The target is a putative terminase small subunit from Lysobacter, and the binder is a nanobody.

Target sequence: MSSGFYSPEELSAHWRVPAKTLERWRTEGIGPRFCKIAGHVRYRHDDVEQFETASMRSSTTTPAQVSA

Starting binder sequence: EVQLVESGGGTVQPGGSLRLSCEVSGTDFSLFRSGWDRQAPGKQRELVATIVGESLIDYADSVKGRFAISRDKDKNTVYLEMNNLKPEDTAVYYCDVLYRPPGSTTLELSWGQGTQVTVSS

Predicted structure:
Amino acid sequence: MSSGFYSPEELSAHWRVPAKTLERWRTEGIGPRFCKIAGHVRYRHDDVEQFETASMRSSTTTPAQVSA
Amino acid sequence: EVQLVESGGGTVQPGGSLRLSCEVSGTDFSLFRSGWDRQAPGKQRELVATIVGESLIDYADSVKGRFAISRDKDKNTVYLEMNNLKPEDTAVYYCDVLYRPPGSTTLELSWGQGTQVTVSS
Repeated sequence: MSSGFYSPEELSAHWRVPAKTLERWRTEGIGPRFCKIAGHVRYRHDDVEQFETASMRSSTTTPAQVSA
Repeated sequence: EVQLVESGGGTVQPGGSLRLSCEVSGTDFSLFRSGWDRQAPGKQRELVATIVGESLIDYADSVKGRFAISRDKDKNTVYLEMNNLKPEDTAVYYCDVLYRPPGSTTLELSWGQGTQVTVSS
């Protein structure tokens, strides 16, 4: 099967983040790693997953002590 | 799985302000992205604001400078502060999250039931 890349549009759909936002993040040097394949921006699945893991905030069941 | 409860909607005059809240509850989940969408009658649902991780924020062009998304650090609550409201902001506003359930490597999407915002004189 393919090497497991997202196009900018596919990643946009996966994260529900506009493609122009992903472009801005690329220009600003933030967001997941990307590469160019035949002149087209691509995101490796592994790099996307690594970014997701690094960005996540863990949560547990309804907080016991500091509920608003 | 997670549950989302939106609140803070209502009716306000043009130029007014509202603050929407979305409480996210569940067992041992990890949040990646939180966001707000809206849907006006007869229109498609549109993205309003997103926050990815702790600080990667983006807004629809139509709301930039007027709306602010945030997340409470100590609670699983997502906020949308809406200022200088206009009649075209009238819609049902939905909170959504992309999260990883316990023991999963995939992101799952969950939506709230929606809260009505009406801007009219």

Every structure, contact and binding outcome described here was computed, and none was measured in an experiment.

The first round paired two binder mutations, L31I in CDR1 and S55T in CDR2. The model's verdict on the pair was improved binding, so both became part of the parent. L31 had shared a backbone-to-backbone hydrogen bond with the target's R57; I31 lost it and only grazed M56. The backbone of K73 also let go of R57, and residue 55 had no lasting target contact before or after. The listed contacts therefore don't explain the gain.

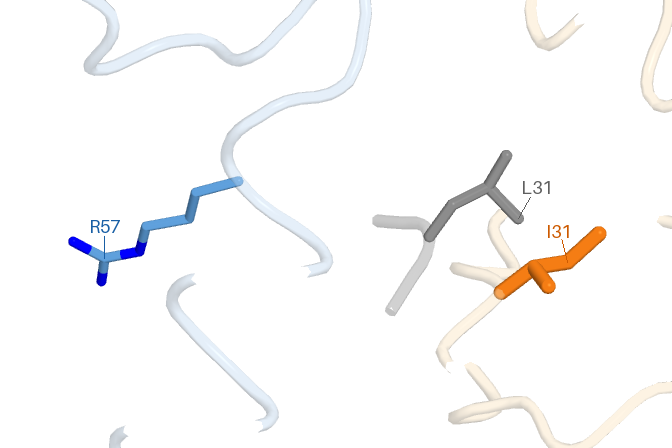
L31I beside target residue R57, with the old side chain in gray, the new one in orange and the target in blue. Only one of the repeated predictions is pictured each time, with dashes for its possible hydrogen bonds; the description keeps to bonds found in a majority of the models.

The second round combined G53L in CDR2 with L98I and R100K in CDR3. Model output for the trio was impaired binding to the target, and the parent stayed as it was. L53 gained contact with F51 and S55, and I98 covered R16 as well as W15. K100 still hydrogen-bonded to T53 and touched M56, but R100's salt bridge with E52 was gone, as was F32's contact with S55. The lost charge pairing may have contributed, though three changes came together.

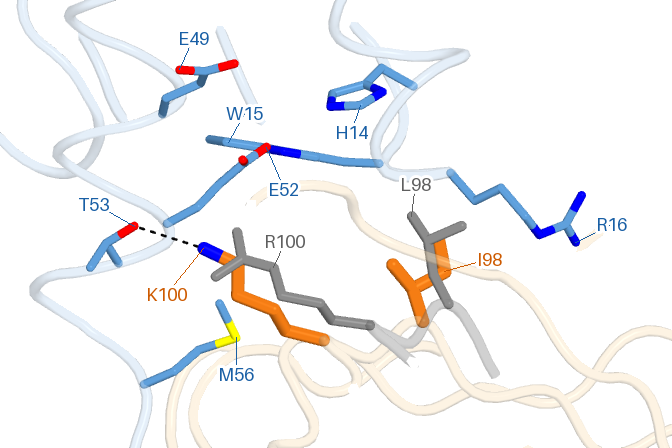
R100K and L98I near target residues H14, W15, R16, E49, E52, T53 and M56.

Next came D58Y in CDR2 with R100L in CDR3. Per the model, binding moved downward relative to the parent, which was kept. D58 had bonded to T21 and formed a salt bridge with R24; Y58 rested on P18 and T21 instead. L100 kept only the contact with M56, losing R100's links to E52 and T53. An uncharged leucine can't pair with acidic E52, a plausible part of the loss, but the round didn't separate the two positions.

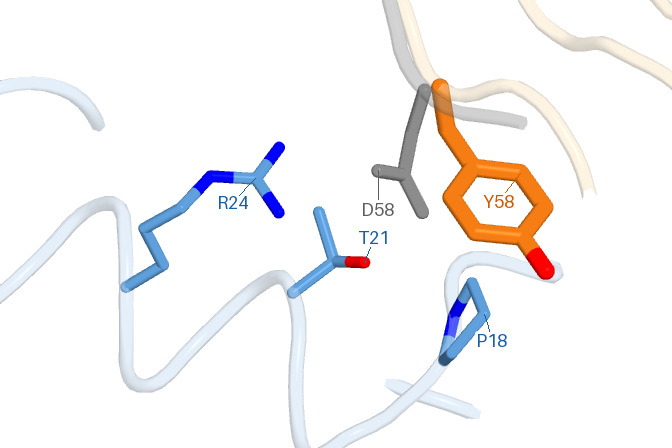
D58Y near target residues P18, T21 and R24.

The fourth round placed two prolines in CDR3, D96P and L98P. The predicted verdict was sharply reduced binding, and the parent was retained. D96 had formed a salt bridge with R16, while L98 had covered W15. The model gave no trustworthy placement for the double mutant, so its new contacts can't be read. Proline is rigid and uncharged, so it may have disturbed the loop as well as removing the acid.

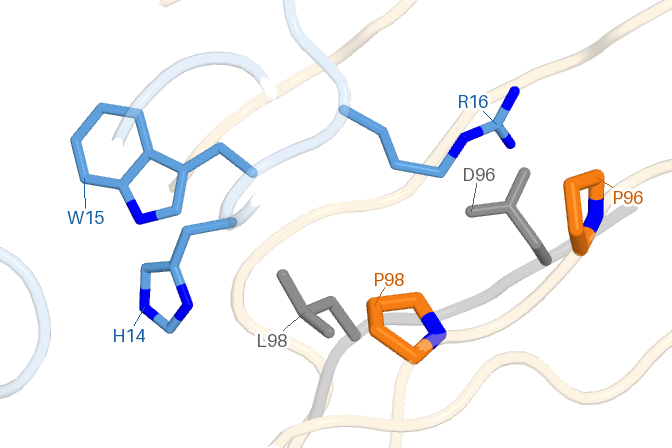
L98P and D96P near target residues H14, W15 and R16.

S30V in CDR1 and L98V in CDR3 were tried next. Model output was impaired binding to the target, and neither was carried forward. V30 stayed against M56, as S30 had. V98 made only light contact with H14, W15 and R16, where L98 had settled firmly on W15. R33 also lost its hydrogen bond to the backbone of W15, and R100 its bond to T53, while E54 gained contact with S59. Valine's smaller side chain probably covered W15 less well.

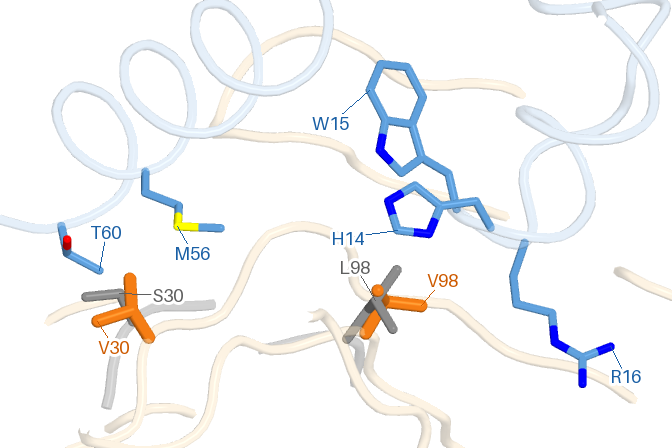
L98V and S30V near target residues H14, W15, R16, M56 and T60.

The following round joined R33S in CDR1 to L98Q in CDR3. Per the model, binding moved downward, and the parent stood. R33 had hydrogen-bonded to the backbone of W15 and R16 and lain against R16, despite their like charges; S33 had no lasting target contact. Q98 kept touching W15 and added a hydrogen bond to the backbone of H14. Elsewhere, R71 came against R57 and N76 bonded to S59. The short serine's failure to replace R33's contacts is a likely contributor.

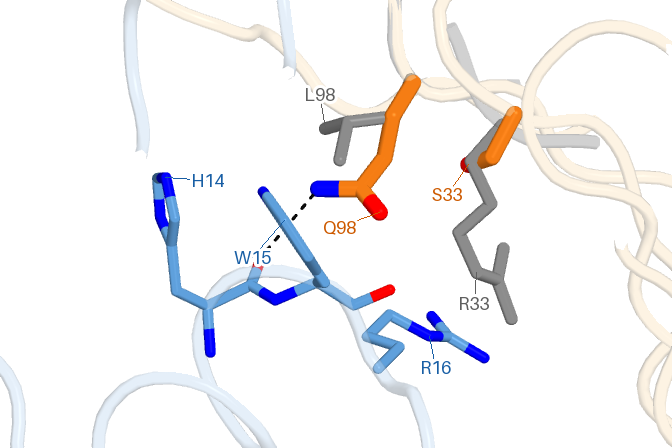
L98Q and R33S near target residues H14, W15 and R16, with the old binder laid onto the new pose.

Then S30E in CDR1 was combined with D96E in CDR3. The model's verdict was reduced binding, so the parent was unchanged. E30 still lay against M56, and E96 still formed the salt bridge with R16. Both mutations kept the main contacts of the residues they replaced, and nothing in the listed contacts accounts for the decline.

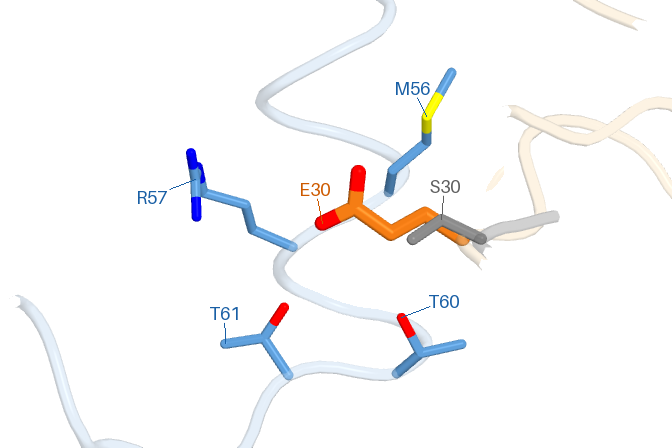
S30E near target residues M56, R57, T60 and T61.

D58Y returned in the next round, this time with R100Y. Model output was severely impaired binding to the target, and the parent was kept. In the parent, D58 engaged T21 and R24, while R100 engaged E52, T53 and M56. The mutant's pose was too uncertain to show what the tyrosines did. Putting two bulky aromatic side chains in place of charged ones may have been hard to accommodate, but neither was tested alone.

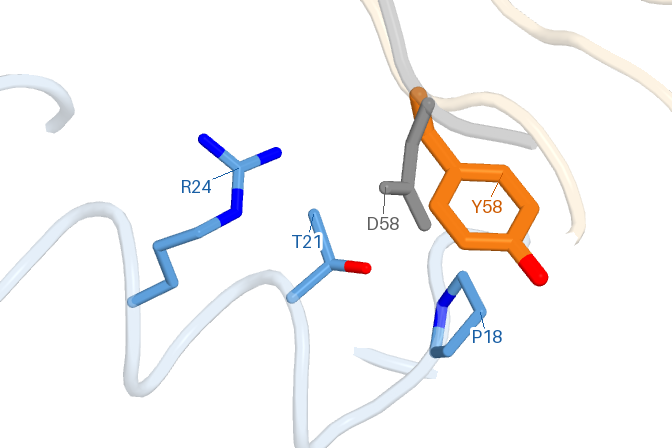
D58Y near target residues P18, T21 and R24.

The next round brought together D28G in CDR1, I57T in CDR2 and L98I in CDR3. Per the model, binding moved upward, and all three mutations entered the parent. Residue 28 had no lasting target contact in either version, and residue 57 only brushed R24 in both. I98 touched R16 as well as W15, and E54 gained contact with S59. Isoleucine's greasy surface suits W15, but L98I had made the same contacts in the losing second round, so it can't be given sole credit.

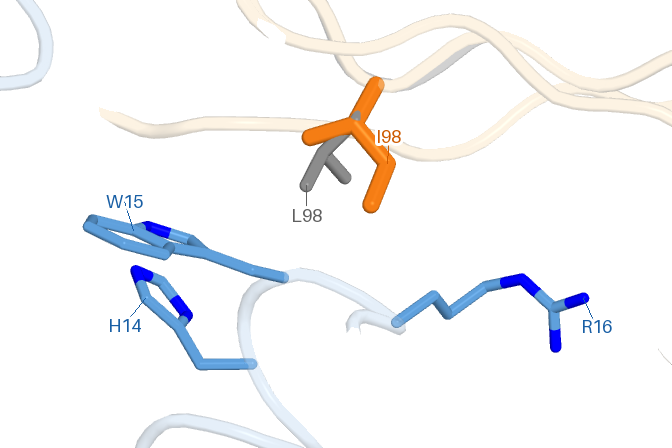
L98I near target residues H14, W15 and R16.

From this new parent, S30R in CDR1 was tested with L109F in CDR3. The predicted verdict was reduced binding, and the parent remained. R30 still touched M56 and F109 still touched R16, but the binder shifted on the target. R33 moved away from R16, and both D37 and D96 lost their salt bridges with it. Losing two acidic partners for a positively charged residue is a reasonable explanation, although which mutation caused the shift is unclear.

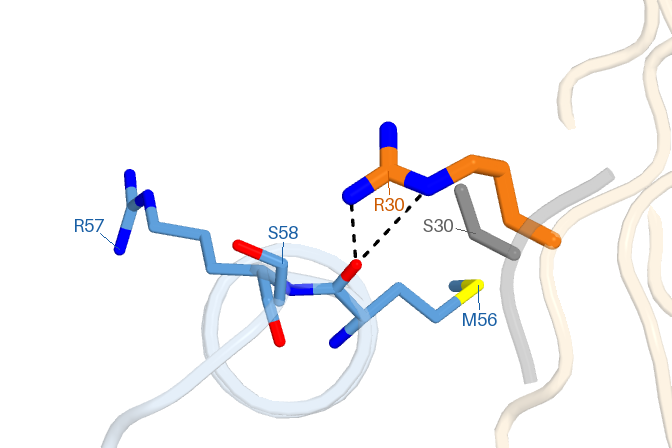
S30R near target residues M56, R57 and S58.

E54D in CDR2 and L107T in CDR3 followed. Model output was impaired binding to the target, and neither mutation was kept. E54 had bonded to the backbone of S59 and lain against it; D54 instead formed a salt bridge with R57. L107 had covered E52, whereas T107 only skimmed H14, E52 and M56. I31 also regained a backbone hydrogen bond with R57. The smaller, more polar threonine may have left a gap that the new bonds didn't offset.

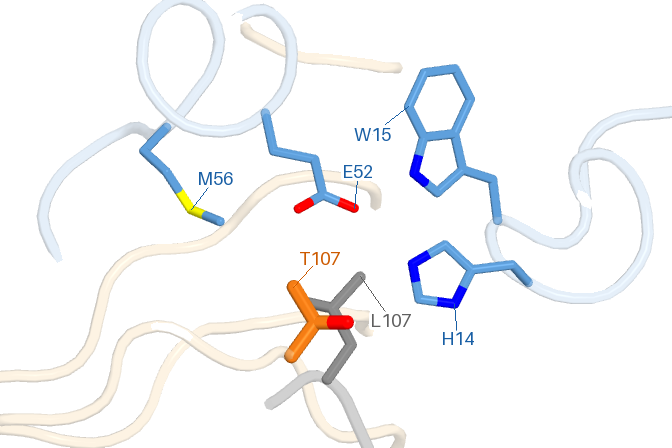
L107T near target residues H14, W15, E52 and M56.

The next round combined R33D in CDR1 with T50L and G53F in CDR2. Per the model, binding moved far downward, and the parent was retained. R33 had held the backbone of W15 and R16, while T50 and G53 had only lightly touched R16 and S55, respectively. No dependable pose emerged for the triple mutant. Aspartate is shorter than arginine and might not reach the same backbone, but the contributions of the other two remain unknown.

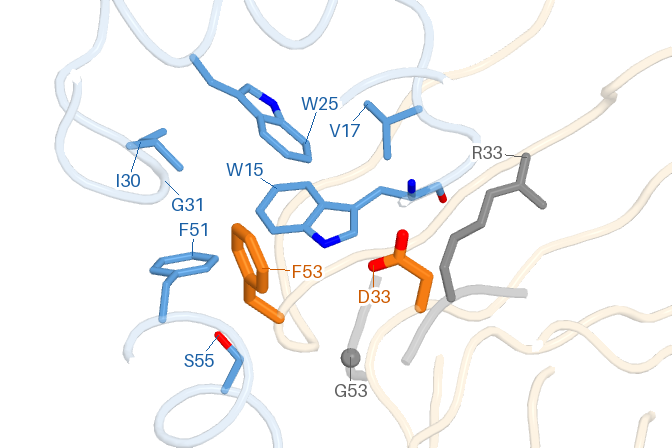
R33D and G53F near target residues W15, V17, W25, I30, G31, F51 and S55.

F32Y in CDR1, V52L in CDR2 and L109V in CDR3 were then changed together. The model's verdict was greatly reduced binding, so the parent held. F32 had nestled among W15, F51, E52, S55 and M56; V52 had touched W25 and F51; L109 had lain against R16. The model couldn't place the mutant reliably. Tyrosine adds a polar group to a largely greasy setting, which may have hurt, but the round doesn't single it out.

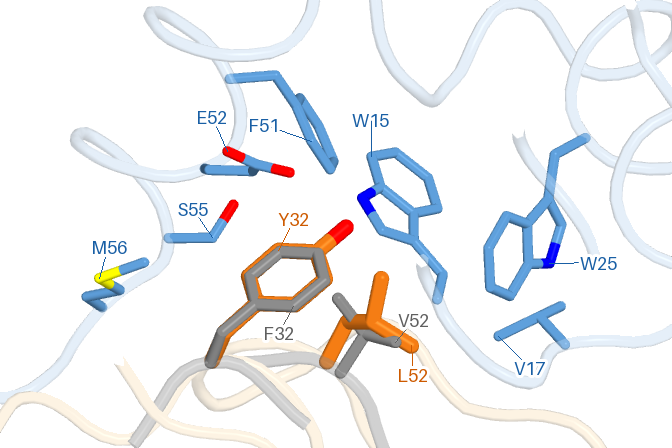
F32Y and V52L near target residues W15, V17, W25, F51, E52, S55 and M56.

Two neighbors in CDR1 came next, S30H and I31F. Model output was severely impaired binding to the target, and the parent was kept. H30 remained against M56. F31 still brushed M56 but no longer S59, and V52 lost its contact with F51. These are small changes beside so large a predicted drop, and the contacts don't fully explain it.

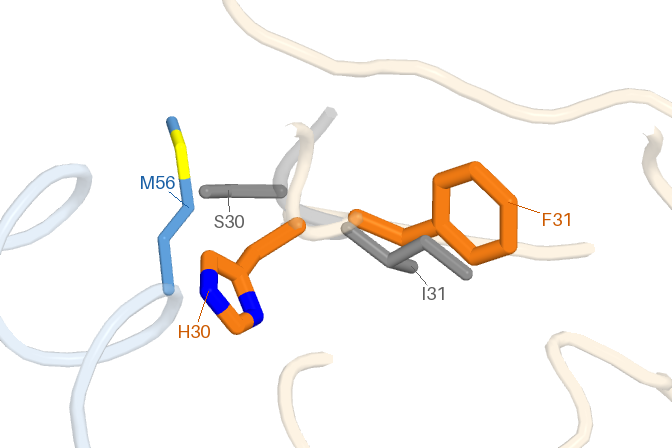
S30H and I31F near target residue M56.

The following round paired V52I with D58E, both in CDR2. Per the model, binding moved downward, and the parent stayed. I52 kept W25 but lost F51, while E58 kept the salt bridge with R24 but lost the hydrogen bond to T21. The pose shifted, bringing L56 onto I30 and taking E54 off S59. The lost greasy contact with F51 may have mattered, though the shift makes any single cause uncertain.

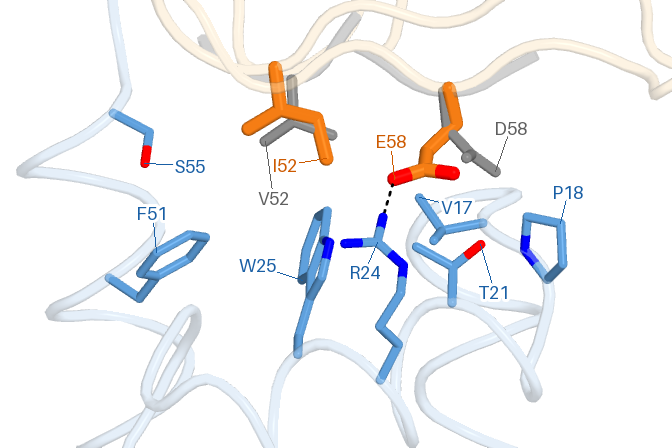
D58E and V52I near target residues V17, P18, T21, R24, W25, F51 and S55.

S30E was then tried again, now with F32L, also in CDR1. The predicted verdict was greatly reduced binding, and neither was carried forward. S30 had touched M56, and F32 had filled the space among W15, F51, E52, S55 and M56. No clear pose was available for the mutant. Leucine is greasy but lacks phenylalanine's aromatic ring, a plausible handicap beside W15 and F51.

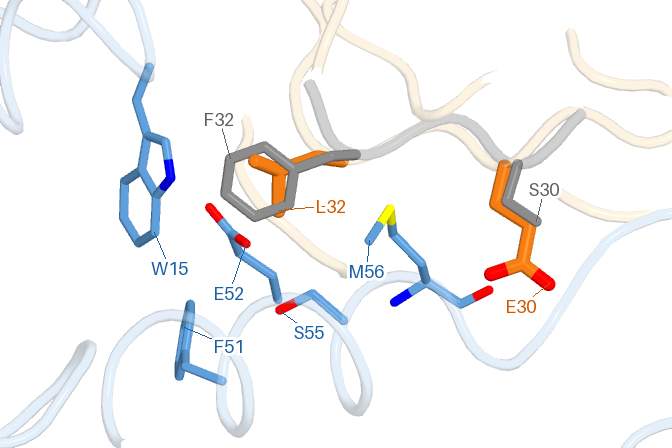
F32L and S30E near target residues W15, F51, E52, S55 and M56.

L56R in CDR2 was next, together with L107T in CDR3. Model output was impaired binding to the target, and the parent was kept. R56 touched W25 and F51 and hydrogen-bonded to the backbone of I30, while T107 again lost the firm contact with E52. In the shifted pose, R100 bonded to the backbone of E49, but V52 lost F51 and E54 lost S59. A charged side chain may have been a poor substitute for leucine in this mostly greasy patch.

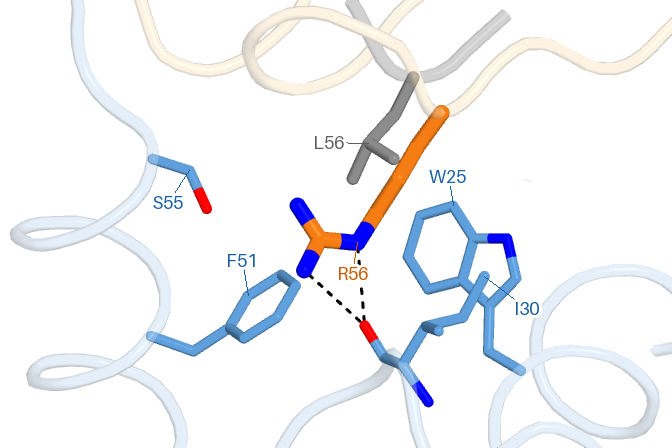
L56R near target residues W25, I30, F51 and S55.

The next pair, L56F and D58E, again lay in CDR2. Per the model, binding moved downward, and the parent was unchanged. F56 kept W25 and added I30, while E58 preserved both the contacts with T21 and the salt bridge with R24. Nothing was visibly lost, so the contacts leave this decline unexplained.

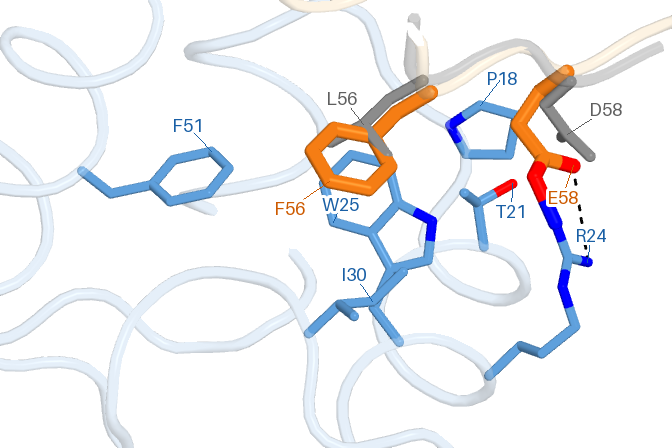
D58E and L56F near target residues P18, T21, R24, W25, I30 and F51.

The last round joined S34A in CDR1 to D58T in CDR2. The model's verdict was improved binding, and both mutations were adopted. Residue 34 had no lasting target contact in either form. T58 gave up the salt bridge with R24 and the hydrogen bond to T21, but rested on P18 and T21; E54 also lost S59. A small, uncharged side chain may suit this spot better than a charged or bulky one, although S34A could have contributed too.

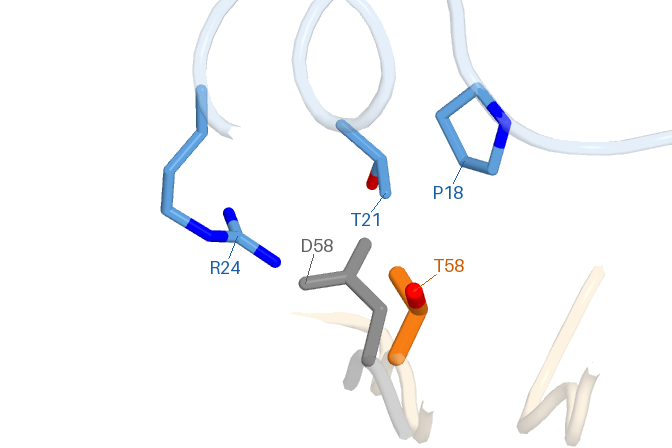
D58T near target residues P18, T21 and R24.

That last parent was the overall best, predicted to bind far better than the starting design. It carried D28G, L31I, S34A, S55T, I57T, D58T and L98I, and its modelled interface was only moderately certain.

Final binder sequence: EVQLVESGGGTVQPGGSLRLSCEVSGTGFSIFRAGWDRQAPGKQRELVATIVGETLTTYADSVKGRFAISRDKDKNTVYLEMNNLKPEDTAVYYCDVIYRPPGSTTLELSWGQGTQVTVSS

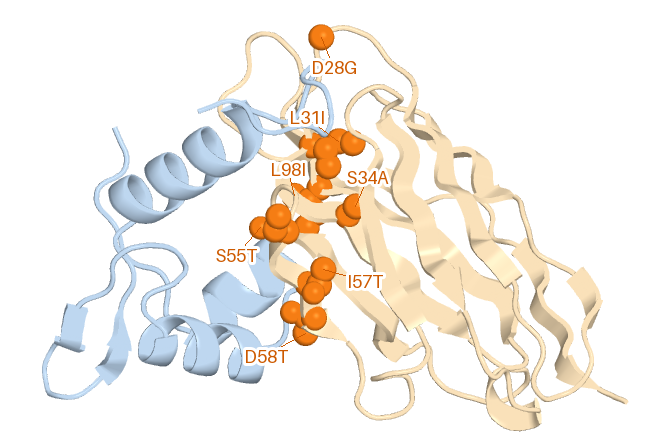
The whole final complex, with the target in pale blue, the binder in pale orange and the side chains that differ from the start as orange spheres.

What the predictions favor is a greasy, partly aromatic core ringed by well-placed charges. F32 sits at its center, against W15, F51 and M56; both replacements, tyrosine and leucine, accompanied large predicted losses. V52 and L56 cover W25 and its neighbors, and neither larger greasy substitutes nor arginine at 56 helped. At 98, a branched, greasy isoleucine suits W15 and R16, but it succeeded in only one of two combinations; valine, glutamine and proline all came with losses. L107 and L109 also look worth keeping.

Around R16, the predictions favor keeping the acids D37 and D96, along with R33, whose side chain holds the target's backbone. Glutamate at 96 preserved the salt bridge yet came with a loss, so charge alone is no guarantee. R100 is best left as arginine: lysine, leucine and tyrosine all came in losing rounds. Its grip on T53 and M56 persists in the final model, but the salt bridge with E52 doesn't appear there, so that bridge's importance is uncertain.

At 58, small, uncharged threonine is favored over aspartate, glutamate or tyrosine, even at the cost of a salt bridge. S30 is best left alone, since valine, glutamate, arginine and histidine all accompanied losses. Proline in CDR3 and bulky side chains at 53 are also best avoided. Because every round changed at least two residues, these are preferences to test one at a time, not settled rules.